# Fitting an antibody to a helix-and-loop surface

The surface this antibody covers is made of helical segments and a connecting loop, with hydrophobic side chains set among charged ones. It belongs to a ketopantoate reductase C-terminal domain-containing protein from Actinomycetota, and the sequence shown may be a single domain. All structures and binding outcomes here are predictions from a model, with no assay behind them.

Target: MDSAGFGGIDSMREEQLRLMNEEINEVIRRRGDRGAAELVPGVEAVMRRYGVPEPATEGLIQWIDKAIASAETTGAG

Starting antibody Fv: VH: EVQLVESGGGVVQPGGSLRLSCVASGFTISDSQINWVRQAPGKGLEWVAFVIGNVGLKYYAESVRGRFTISRDDSKNTVFLQMDSLRPEDTAIYYCAKLTYAFSGGRFVPKEAHWGQGTLVTVSS VL: QSALTQPASVSGSPGQSITISCTGTSSDIGRYNSASWYRQHPGEAPKAIIFDVSKRASGISNRFSGSKFGNTASLTISGLQAEDEADYYCAASSIFSPPLFGGGTKVTVL

Predicted complex (target, then binder):
């Protein structure tokens, strides 16, 4: 991936977050009947691929719960 | 223990090339964001490039884009900086730095950074 | 042309407290808990002292504390000692972004 240099840093950061979140959203879309707690390993695997190797601490389950709720209300599933 | 060791610095003439290495231990570089940061004599810190995660995304400061190439050899846990078309203003100590983030409390929290000891690059005629 | 503004120098006597400011914008310091601080003794590599605005790095004395108000992060060194004489850099660190450094502050112990 070509970089735009220092002057394009904010747009590159936003794009990388979007790409990682798209992969996380795919994990959520394919969840079947699993709840947020069961999705944590899959979400952490995505984050690790994007350079966040530390296991998540408080808040990841709650974040996934919110993402599940959002996907169900938008009909994205 | 996390350690980063840079090597490959030296003295070159303008227009020359050098390849720097950063050997990591105590963590896996393909899971991390690894940066090159330089410091010209008597000056502050300037970010140069980074490579991020297993996805391998690479970014460069505008001052080096097109001349420097960051790369990685995961089997040796090593990050490289190939520096071509060197200029006197590239003279600096080049550091390898690991920046780490964790998801906590609904956000990506920065954690303690780790720095190598640096390798000196001198570009002079 | 550093993106974050630090004073060029700060001095104090042994035992005093000093504070180093680091002023950015809402997009680097203000909206995010992104501030970090590095100490660099002459001839040495930078060493992390504070991250996530106020968290101390491993092995760093509780004489070092960090805080933020608005777009300005601050590093306070209490009980100033001779070994605190060094250059100090602030940075804003956000995921997927390069670190954005201040210009550095030389601390002198009188």
């Amino acid at each position: 991936m070509d970089s735009a240099g220092f002057g394009g840093i904010d747009s590159m950061r936003e794009e990388q977050l979007r790409l990682m979140n798209e992969e996380i959203n795919e994990v959520i879309r394919r969840r079947g009947d699993r709840g947020a707690a069961e999705l944590v390993p899959g979400v952490e695997a995505v984050m690790r691929r994007y350079g966040v190797p530390e296991p998540a601490t408080e808040g990841l389950i709650q974040w996934i719960d919110k993402a599940i709720a959002s996907a169900e209300t938008t009909g994205a599933g | 223990e996390v350690q980063l060791v840079e090597s490959g610095g030296g003295v070159v003439q303008p227009g020359g090339s050098l390849r720097l290495s950063c050997v990591a231990s105590g963590f896996t570089i393909s899971d991390s964001q690894i940066n090159w940061v330089r410091q010209a004599p008597g000056k502050g810190l300037e970010w140069v490039a980074f490579v991020i995660g297993n996805v391998g995304l690479k970014y460069y400061a505008e001052s080096v884009r097109g001349r420097f190439t960051i790369s990685r050899d995961d089997s040796k846990n090593t990050v490289f900086l190939q520096m071509d078309s060197l200029r006197p203003e590239d003279t600096a100590i080049y550091y390898c730095a690991k920046l780490t983030y964790a998801f906590s409390g609904g956000r990506f929290v920065p954690k303690e950074a780790h720095w190598g000891q640096g390798t000196l690059v001198t570009v002079s005629s | 042309q550093s993106a974050l503004t630090q004073p060029a120098s700060v001095s104090g006597s042994p035992g005093q407290s000093i504070t180093i400011s680091c002023t950015g914008t809402s997009s680097d310091i203000g909206r995010y808990n992104s501030a970090s601080w590095y100490r660099q003794h002459p001839g040495e590599a930078p060493k992390a002292i504070i991250f996530d605005v106020s968290k101390r790095a491993s092995g760093i004395s509780n004489r070092f504390s960090g805080s933020k108000f608005g777009n300005t992060a601050s590093l306070t060194i209490s009980g100033l000692q001779a070994e605190d004489e060094a250059d100090y850099y602030c940075a804003a660190s956000s995921i997927f972004s390069p670190p954005l450094f201040g210009g550095g502050t030389k601390v002198t112990v009188l």

HC and LC mark the antibody's heavy and light chains, each numbered sequentially rather than by an antibody scheme. Each mutant is built on and compared with the baseline, the best design so far.

## Phenylalanine in place of HC Leu57, tryptophan in place of HC Phe103, asparagine in place of HC Gly105, valine in place of LC Leu100

This mutant brings a large predicted gain and becomes the baseline. In CDR-H3, HC Trp103 keeps phenylalanine's packing against target Met47, Ala56, Leu60 and Trp63 and its backbone hydrogen bond to Thr57, while the larger ring also reaches Gly59. HC Asn105 retains a backbone bond to target Glu58 and adds packing that glycine lacks.

HC Phe57 in CDR-H2 rests on target Gln16, as leucine does, and LC position 100 makes no steady contact either way. Elsewhere, HC Thr100 gains target Glu54 and LC Ser94 bonds to target Arg13, while HC Val55 loses packing on target Arg49. Fuller packing plausibly explains the gain, but no replacement is tested alone.

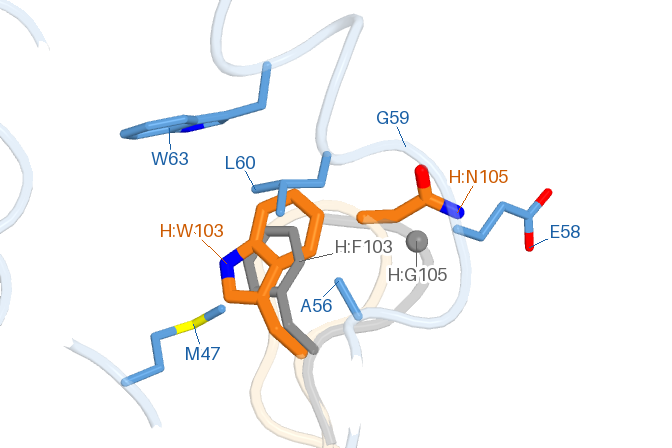
Tryptophan in place of HC Phe103 and asparagine in place of HC Gly105 appear near target Met47, Glu58 and Trp63, with old side chains gray, new ones orange and target residues blue. Each close-up shows one of several predicted models, with close polar atoms joined by dashes; only those that persist from model to model count as bonds in the text.

## Aspartate in place of HC Ser32, methionine in place of HC Phe108, isoleucine in place of LC Phe96

Predicted binding falls sharply, and the mutant has no reliable pose. In the baseline, HC Phe108 in CDR-H3 covers target Met20, Met47 and Val52, while LC Phe96 in CDR-L3 lies against target Arg13, Gln16, Leu17, Met20 and Tyr50. Methionine and isoleucine are hydrophobic but may not fill the space of these flat rings. HC Ser32 only grazes the target.

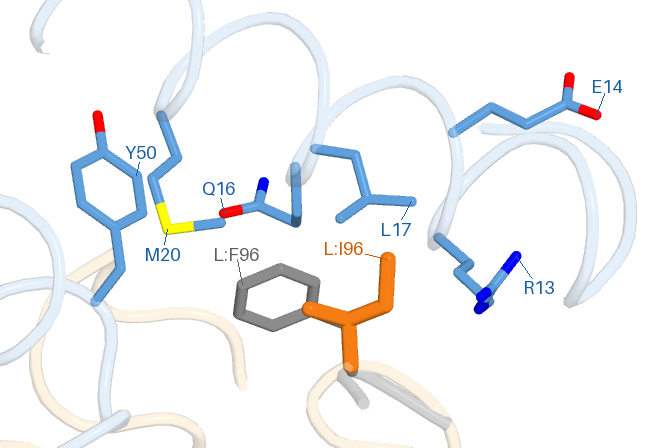
Isoleucine in place of LC Phe96 is laid onto the baseline pose near target Leu17, Met20 and Tyr50.

## Leucine in place of HC Gln33, isoleucine in place of HC Tyr59, tyrosine in place of HC Asn105

These replacements are expected to hurt greatly, and the model cannot place the mutant with confidence. HC Tyr59 in CDR-H2 spans target Ser3, Ile9 and Met12, which a shorter, branched side chain may fail to do. Tyrosine at HC 105 could crowd target Glu58, while HC Gln33 has only a faint contact with target Gly51 to lose.

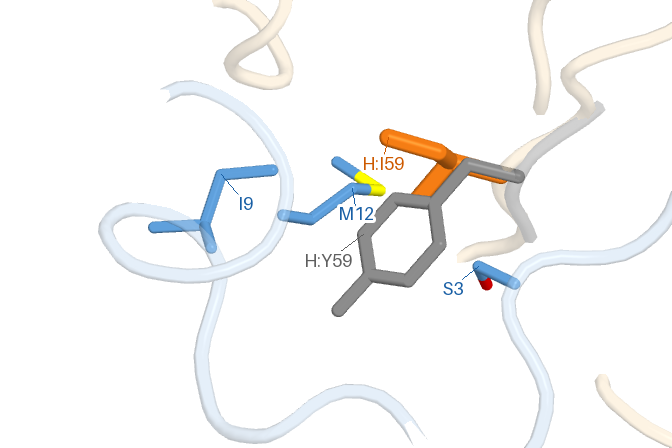
Isoleucine in place of HC Tyr59 is overlaid on the baseline pose beside target Ser3, Ile9 and Met12.

## Histidine in place of HC Lys58, methionine in place of HC Tyr59, serine in place of HC Asn105

The result is a large predicted loss, with no dependable pose. Flexible methionine may be a poor substitute for the HC Tyr59 ring, and serine offers less surface to target Glu58 than asparagine does. HC Lys58 merely brushes the target's N terminus.

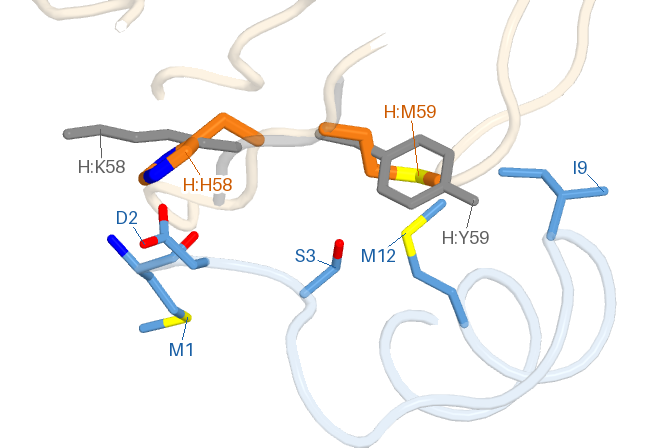
Methionine in place of HC Tyr59 and histidine in place of HC Lys58 are set on the baseline pose near target Asp2, Ile9 and Met12.

## Leucine in place of HC Phe57, phenylalanine in place of HC Trp103, alanine in place of HC Ser104

This combination is expected to reduce affinity severely, leaving the pose uncertain. Two replacements restore starting residues, giving up tryptophan's reach to target Gly59. The starting design tolerates both, so suspicion also falls on alanine, which lacks the hydroxyl that HC Ser104 offers to target Thr57.

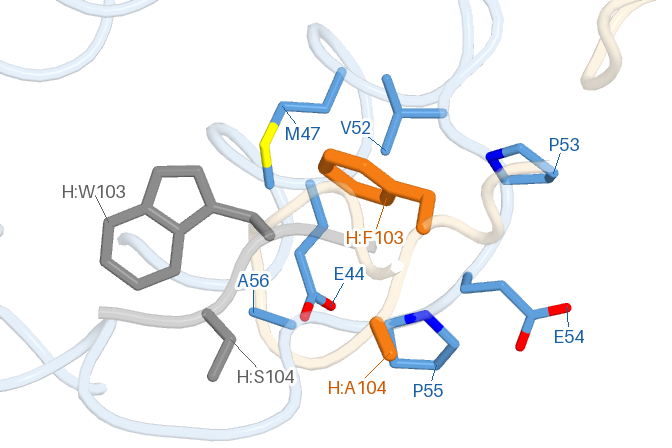
Phenylalanine in place of HC Trp103 and alanine in place of HC Ser104 are laid onto the baseline pose near target Met47, Val52 and Ala56.

## Tryptophan in place of HC Asp31, leucine in place of HC Phe57, tyrosine in place of HC Trp103

The mutant is predicted to diminish binding greatly and yields no convincing complex. HC Asp31 in CDR-H1 lies against target Arg48, where tryptophan would exchange a complementary charge for bulk. Tyrosine at HC 103 would bring a hydroxyl into a largely hydrophobic patch. Either could matter more than leucine, which already meets target Gln16 in the starting design.

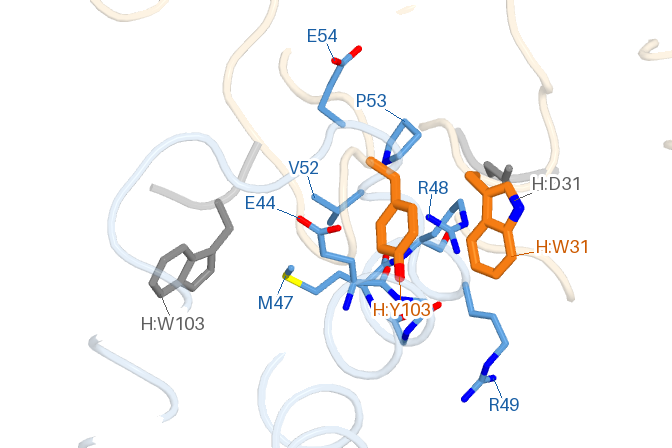
Tyrosine in place of HC Trp103 and tryptophan in place of HC Asp31 are overlaid on the baseline pose near target Met47, Arg48 and Pro53.

## Arginine in place of HC Asp31, alanine in place of HC Val55, isoleucine in place of HC Phe108

A steep predicted loss follows, with no trustworthy pose. Arginine at HC 31 would face the like charge of target Arg48. Alanine shortens the CDR-H2 side chain resting on target Tyr50, and isoleucine removes the ring between target Met20 and Met47. All three could contribute.

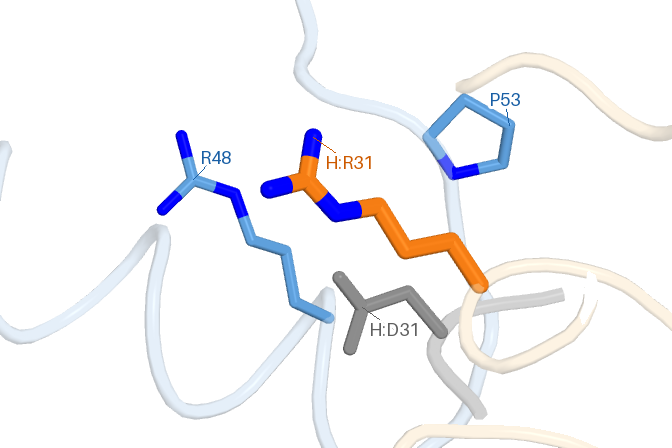
Arginine in place of HC Asp31 is shown with target Arg48 and Pro53.

## Tyrosine in place of HC Gly56, proline in place of HC Ser104, aspartate in place of HC Asn105

These changes are expected to hurt badly, and the pose is unresolved. Proline removes the hydroxyl beside target Thr57 and constrains the CDR-H3 backbone, while aspartate may repel target Glu58. HC Gly56 scarcely meets the target, although tyrosine there could distort CDR-H2.

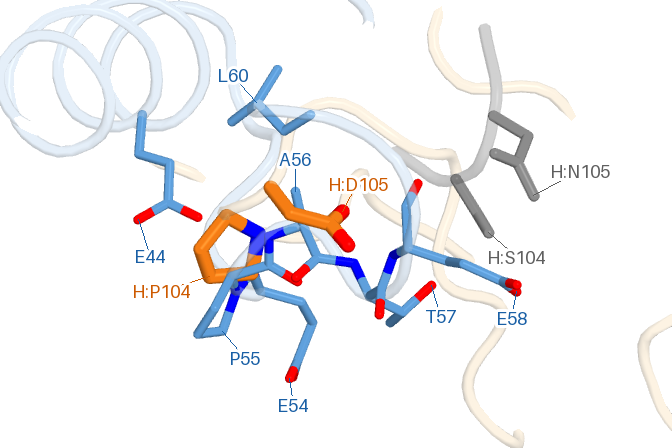
Proline in place of HC Ser104 and aspartate in place of HC Asn105 are set on the baseline pose near target Thr57 and Glu58.

## Leucine in place of HC Tyr59, leucine in place of LC Ser94, isoleucine in place of LC Ser97

Predicted affinity drops heavily, and no firm pose emerges. Another nonaromatic residue at HC 59 accompanies a loss, suggesting that the ring matters. In CDR-L3, leucine cannot reproduce the hydrogen bond from LC Ser94 to target Arg13, and isoleucine adds bulk where LC Ser97 lightly touches target Ile9 and Arg13.

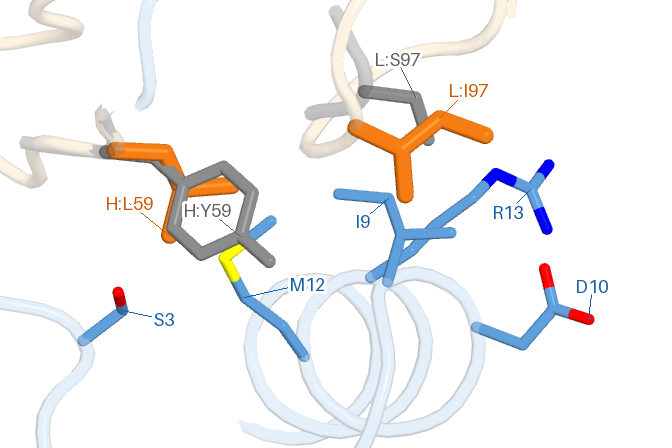
Leucine in place of HC Tyr59 and isoleucine in place of LC Ser97 are laid onto the baseline pose near target Ile9, Met12 and Arg13.

## Glycine in place of HC Lys58, isoleucine in place of HC Ser104, glycine in place of HC Asn105, lysine in place of LC Ser94

The model predicts a major loss and cannot settle on a pose. The CDR-H3 replacements remove the hydroxyl beside target Thr57 and the packing on Glu58, though the starting design manages with glycine at HC 105. Lysine displaces a hydrogen-bond partner of target Arg13, and glycine at HC 58 may loosen CDR-H2. Their effects cannot be separated.

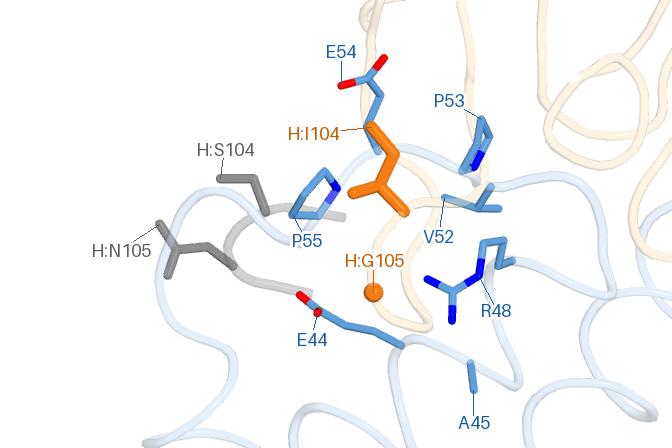
Glycine in place of HC Asn105 and isoleucine in place of HC Ser104 are overlaid on the baseline pose near target Pro53, Glu54 and Pro55.

## Tryptophan in place of HC Asp31, isoleucine in place of HC Trp103, histidine in place of HC Ser104, tyrosine in place of LC Phe96

This mutant is expected to reduce affinity drastically, and its placement is unreliable. It loses the acid beside target Arg48, the ring against Trp63 and the small hydrogen-bonding side chain at Thr57. Even tyrosine, a modest change at LC 96, adds a hydroxyl that may be awkward near target Leu17 and Met20.

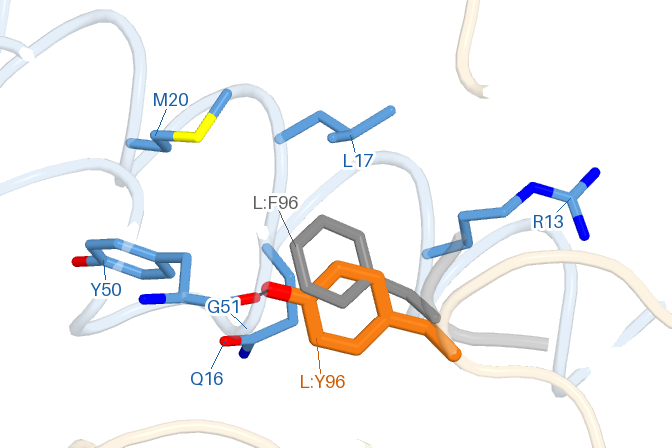
Tyrosine in place of LC Phe96 is shown with target Leu17, Met20 and Tyr50.

## Arginine in place of HC Val55, asparagine in place of LC Asp28, arginine in place of LC Ser94

Together these are predicted to boost binding, and the mutant becomes the baseline. HC Arg55 gives up valine's backbone bond to target Arg49 but keeps the packing on Tyr50, adding a hydrogen bond to it and a salt bridge to target Glu23. These polar contacts may outweigh an apparent cost at LC 94, where arginine trades a hydrogen bond with target Arg13 for a close approach of like charges. LC position 28 in CDR-L1 has no steady contact before or after.

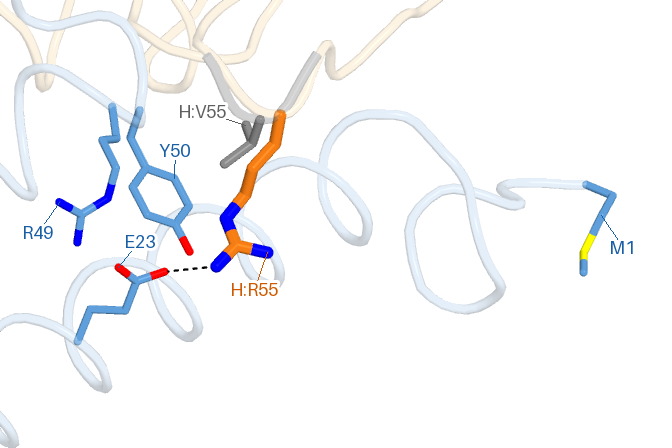
Arginine in place of HC Val55 is shown with target Glu23, Arg49 and Tyr50.

## Phenylalanine in place of HC Asn54, leucine in place of HC Lys58, valine in place of LC Ala35

The outcome is a predicted gain, and all three replacements enter the baseline. HC Phe54 in CDR-H2 preserves asparagine's backbone bond and packing with target Arg49, and an aromatic face generally suits arginine. HC Leu58 just reaches target Met12, where lysine has no steady contact, and LC position 35 remains out of contact. Framework HC Arg65 gains a salt bridge to target Asp2, while HC Ile52 loses packing on target Gly51. The contacts do not single out a cause.

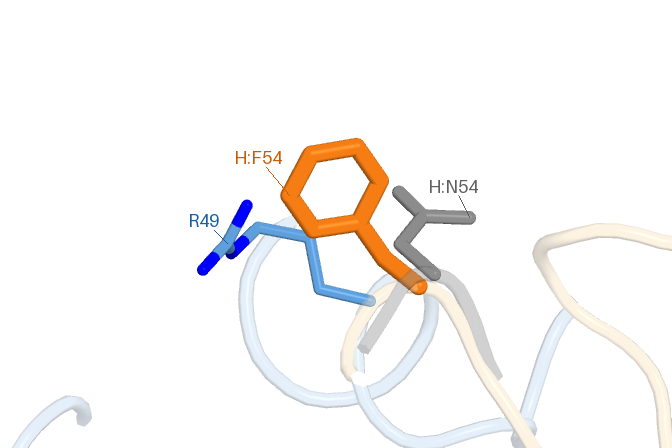
Phenylalanine in place of HC Asn54 is shown with target Arg49.

## Arginine in place of HC Ile52, proline in place of HC Phe108, threonine in place of LC Arg94

A large loss is predicted, with no credible pose. Proline removes the HC Phe108 ring from its hydrophobic patch and may bend CDR-H3. In this baseline LC Arg94 packs against target Arg13 and forms a salt bridge with Asp10, which threonine cannot make. Arginine at HC 52 could also crowd target Tyr50 and Gly51, which isoleucine only skims.

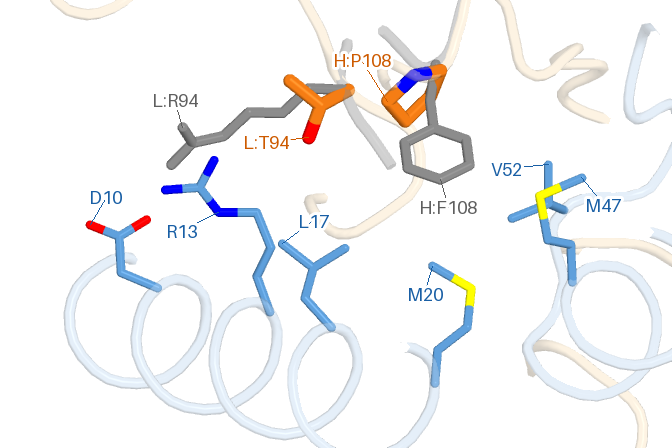
Proline in place of HC Phe108 and threonine in place of LC Arg94 are laid onto the baseline pose near target Asp10, Arg13, Met20 and Met47.

## Aspartate in place of HC Ser32, methionine in place of HC Gly53, isoleucine in place of HC Phe57, phenylalanine in place of HC Tyr101

Predicted binding is essentially unchanged, so the baseline stays. HC Ile57 keeps target Met12 and Gln16 and adds Ser3, and HC Asp32 settles against target Pro53. HC Met53 loses glycine's faint contacts, while HC position 101 remains marginal. Gains elsewhere, including HC Phe50 packing on target Ile9 and Met12, may offset losses such as the HC Phe54 backbone bond. Tolerance of HC Asp32 here suggests that its earlier loss owes more to the two phenylalanines replaced alongside it.

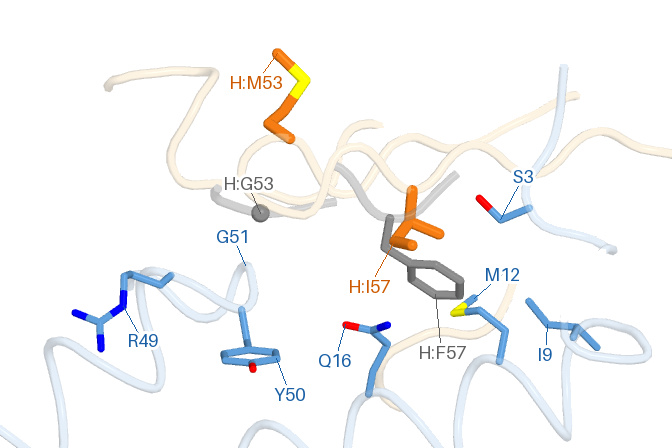
Isoleucine in place of HC Phe57 and methionine in place of HC Gly53 are shown with target Met12, Gln16, Arg49 and Tyr50.

## The final design and the target's preferences

The best design carries HC Phe54, Arg55, Phe57, Leu58, Trp103 and Asn105 with LC Asn28, Val35, Arg94 and Val100. It shows a large predicted gain over the start and has a confidently modelled interface.

Final design: VH: EVQLVESGGGVVQPGGSLRLSCVASGFTISDSQINWVRQAPGKGLEWVAFVIGFRGFLYYAESVRGRFTISRDDSKNTVFLQMDSLRPEDTAIYYCAKLTYAWSNGRFVPKEAHWGQGTLVTVSS VL: QSALTQPASVSGSPGQSITISCTGTSSNIGRYNSVSWYRQHPGEAPKAIIFDVSKRASGISNRFSGSKFGNTASLTISGLQAEDEADYYCAASRIFSPPVFGGGTKVTVL

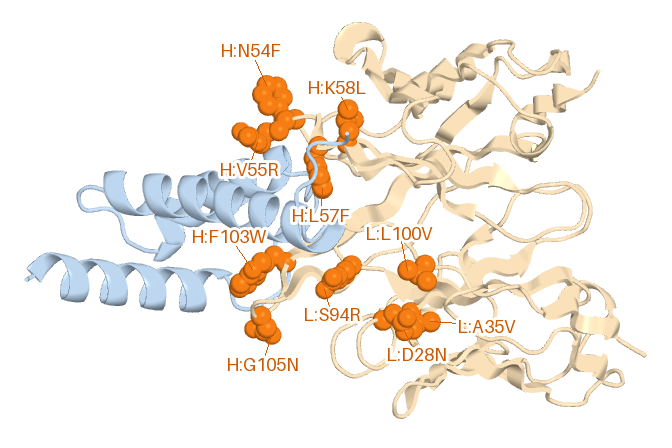
The final complex shows the target in pale blue, the antibody in pale orange and side chains that differ from the start as orange spheres.

Because replacements come in groups, each positional preference is an inference. The predictions favor an aromatic core: tryptophan at HC 103 against target Met47, Leu60 and Trp63, phenylalanines at HC 108 and LC 96 around target Met20, and tyrosine at HC 59 over target Ile9 and Met12. Along the target loop, they favor serine at HC 104 and asparagine at HC 105, bonding to Thr57 and Glu58.

Around this core they favor complementary charges, with HC Asp31 at target Arg48, HC Arg65 at Asp2 and LC Arg94 at Asp10, despite nearby Arg13. HC Phe54 and Arg55 cover target Arg49 and Tyr50, although the salt bridge to Glu23 is absent from the final model. HC 57 appears to accept several hydrophobic shapes. The predictions argue against removing the core rings, losing the hydroxyl at HC 104, or facing target Arg48 with bulk or positive charge.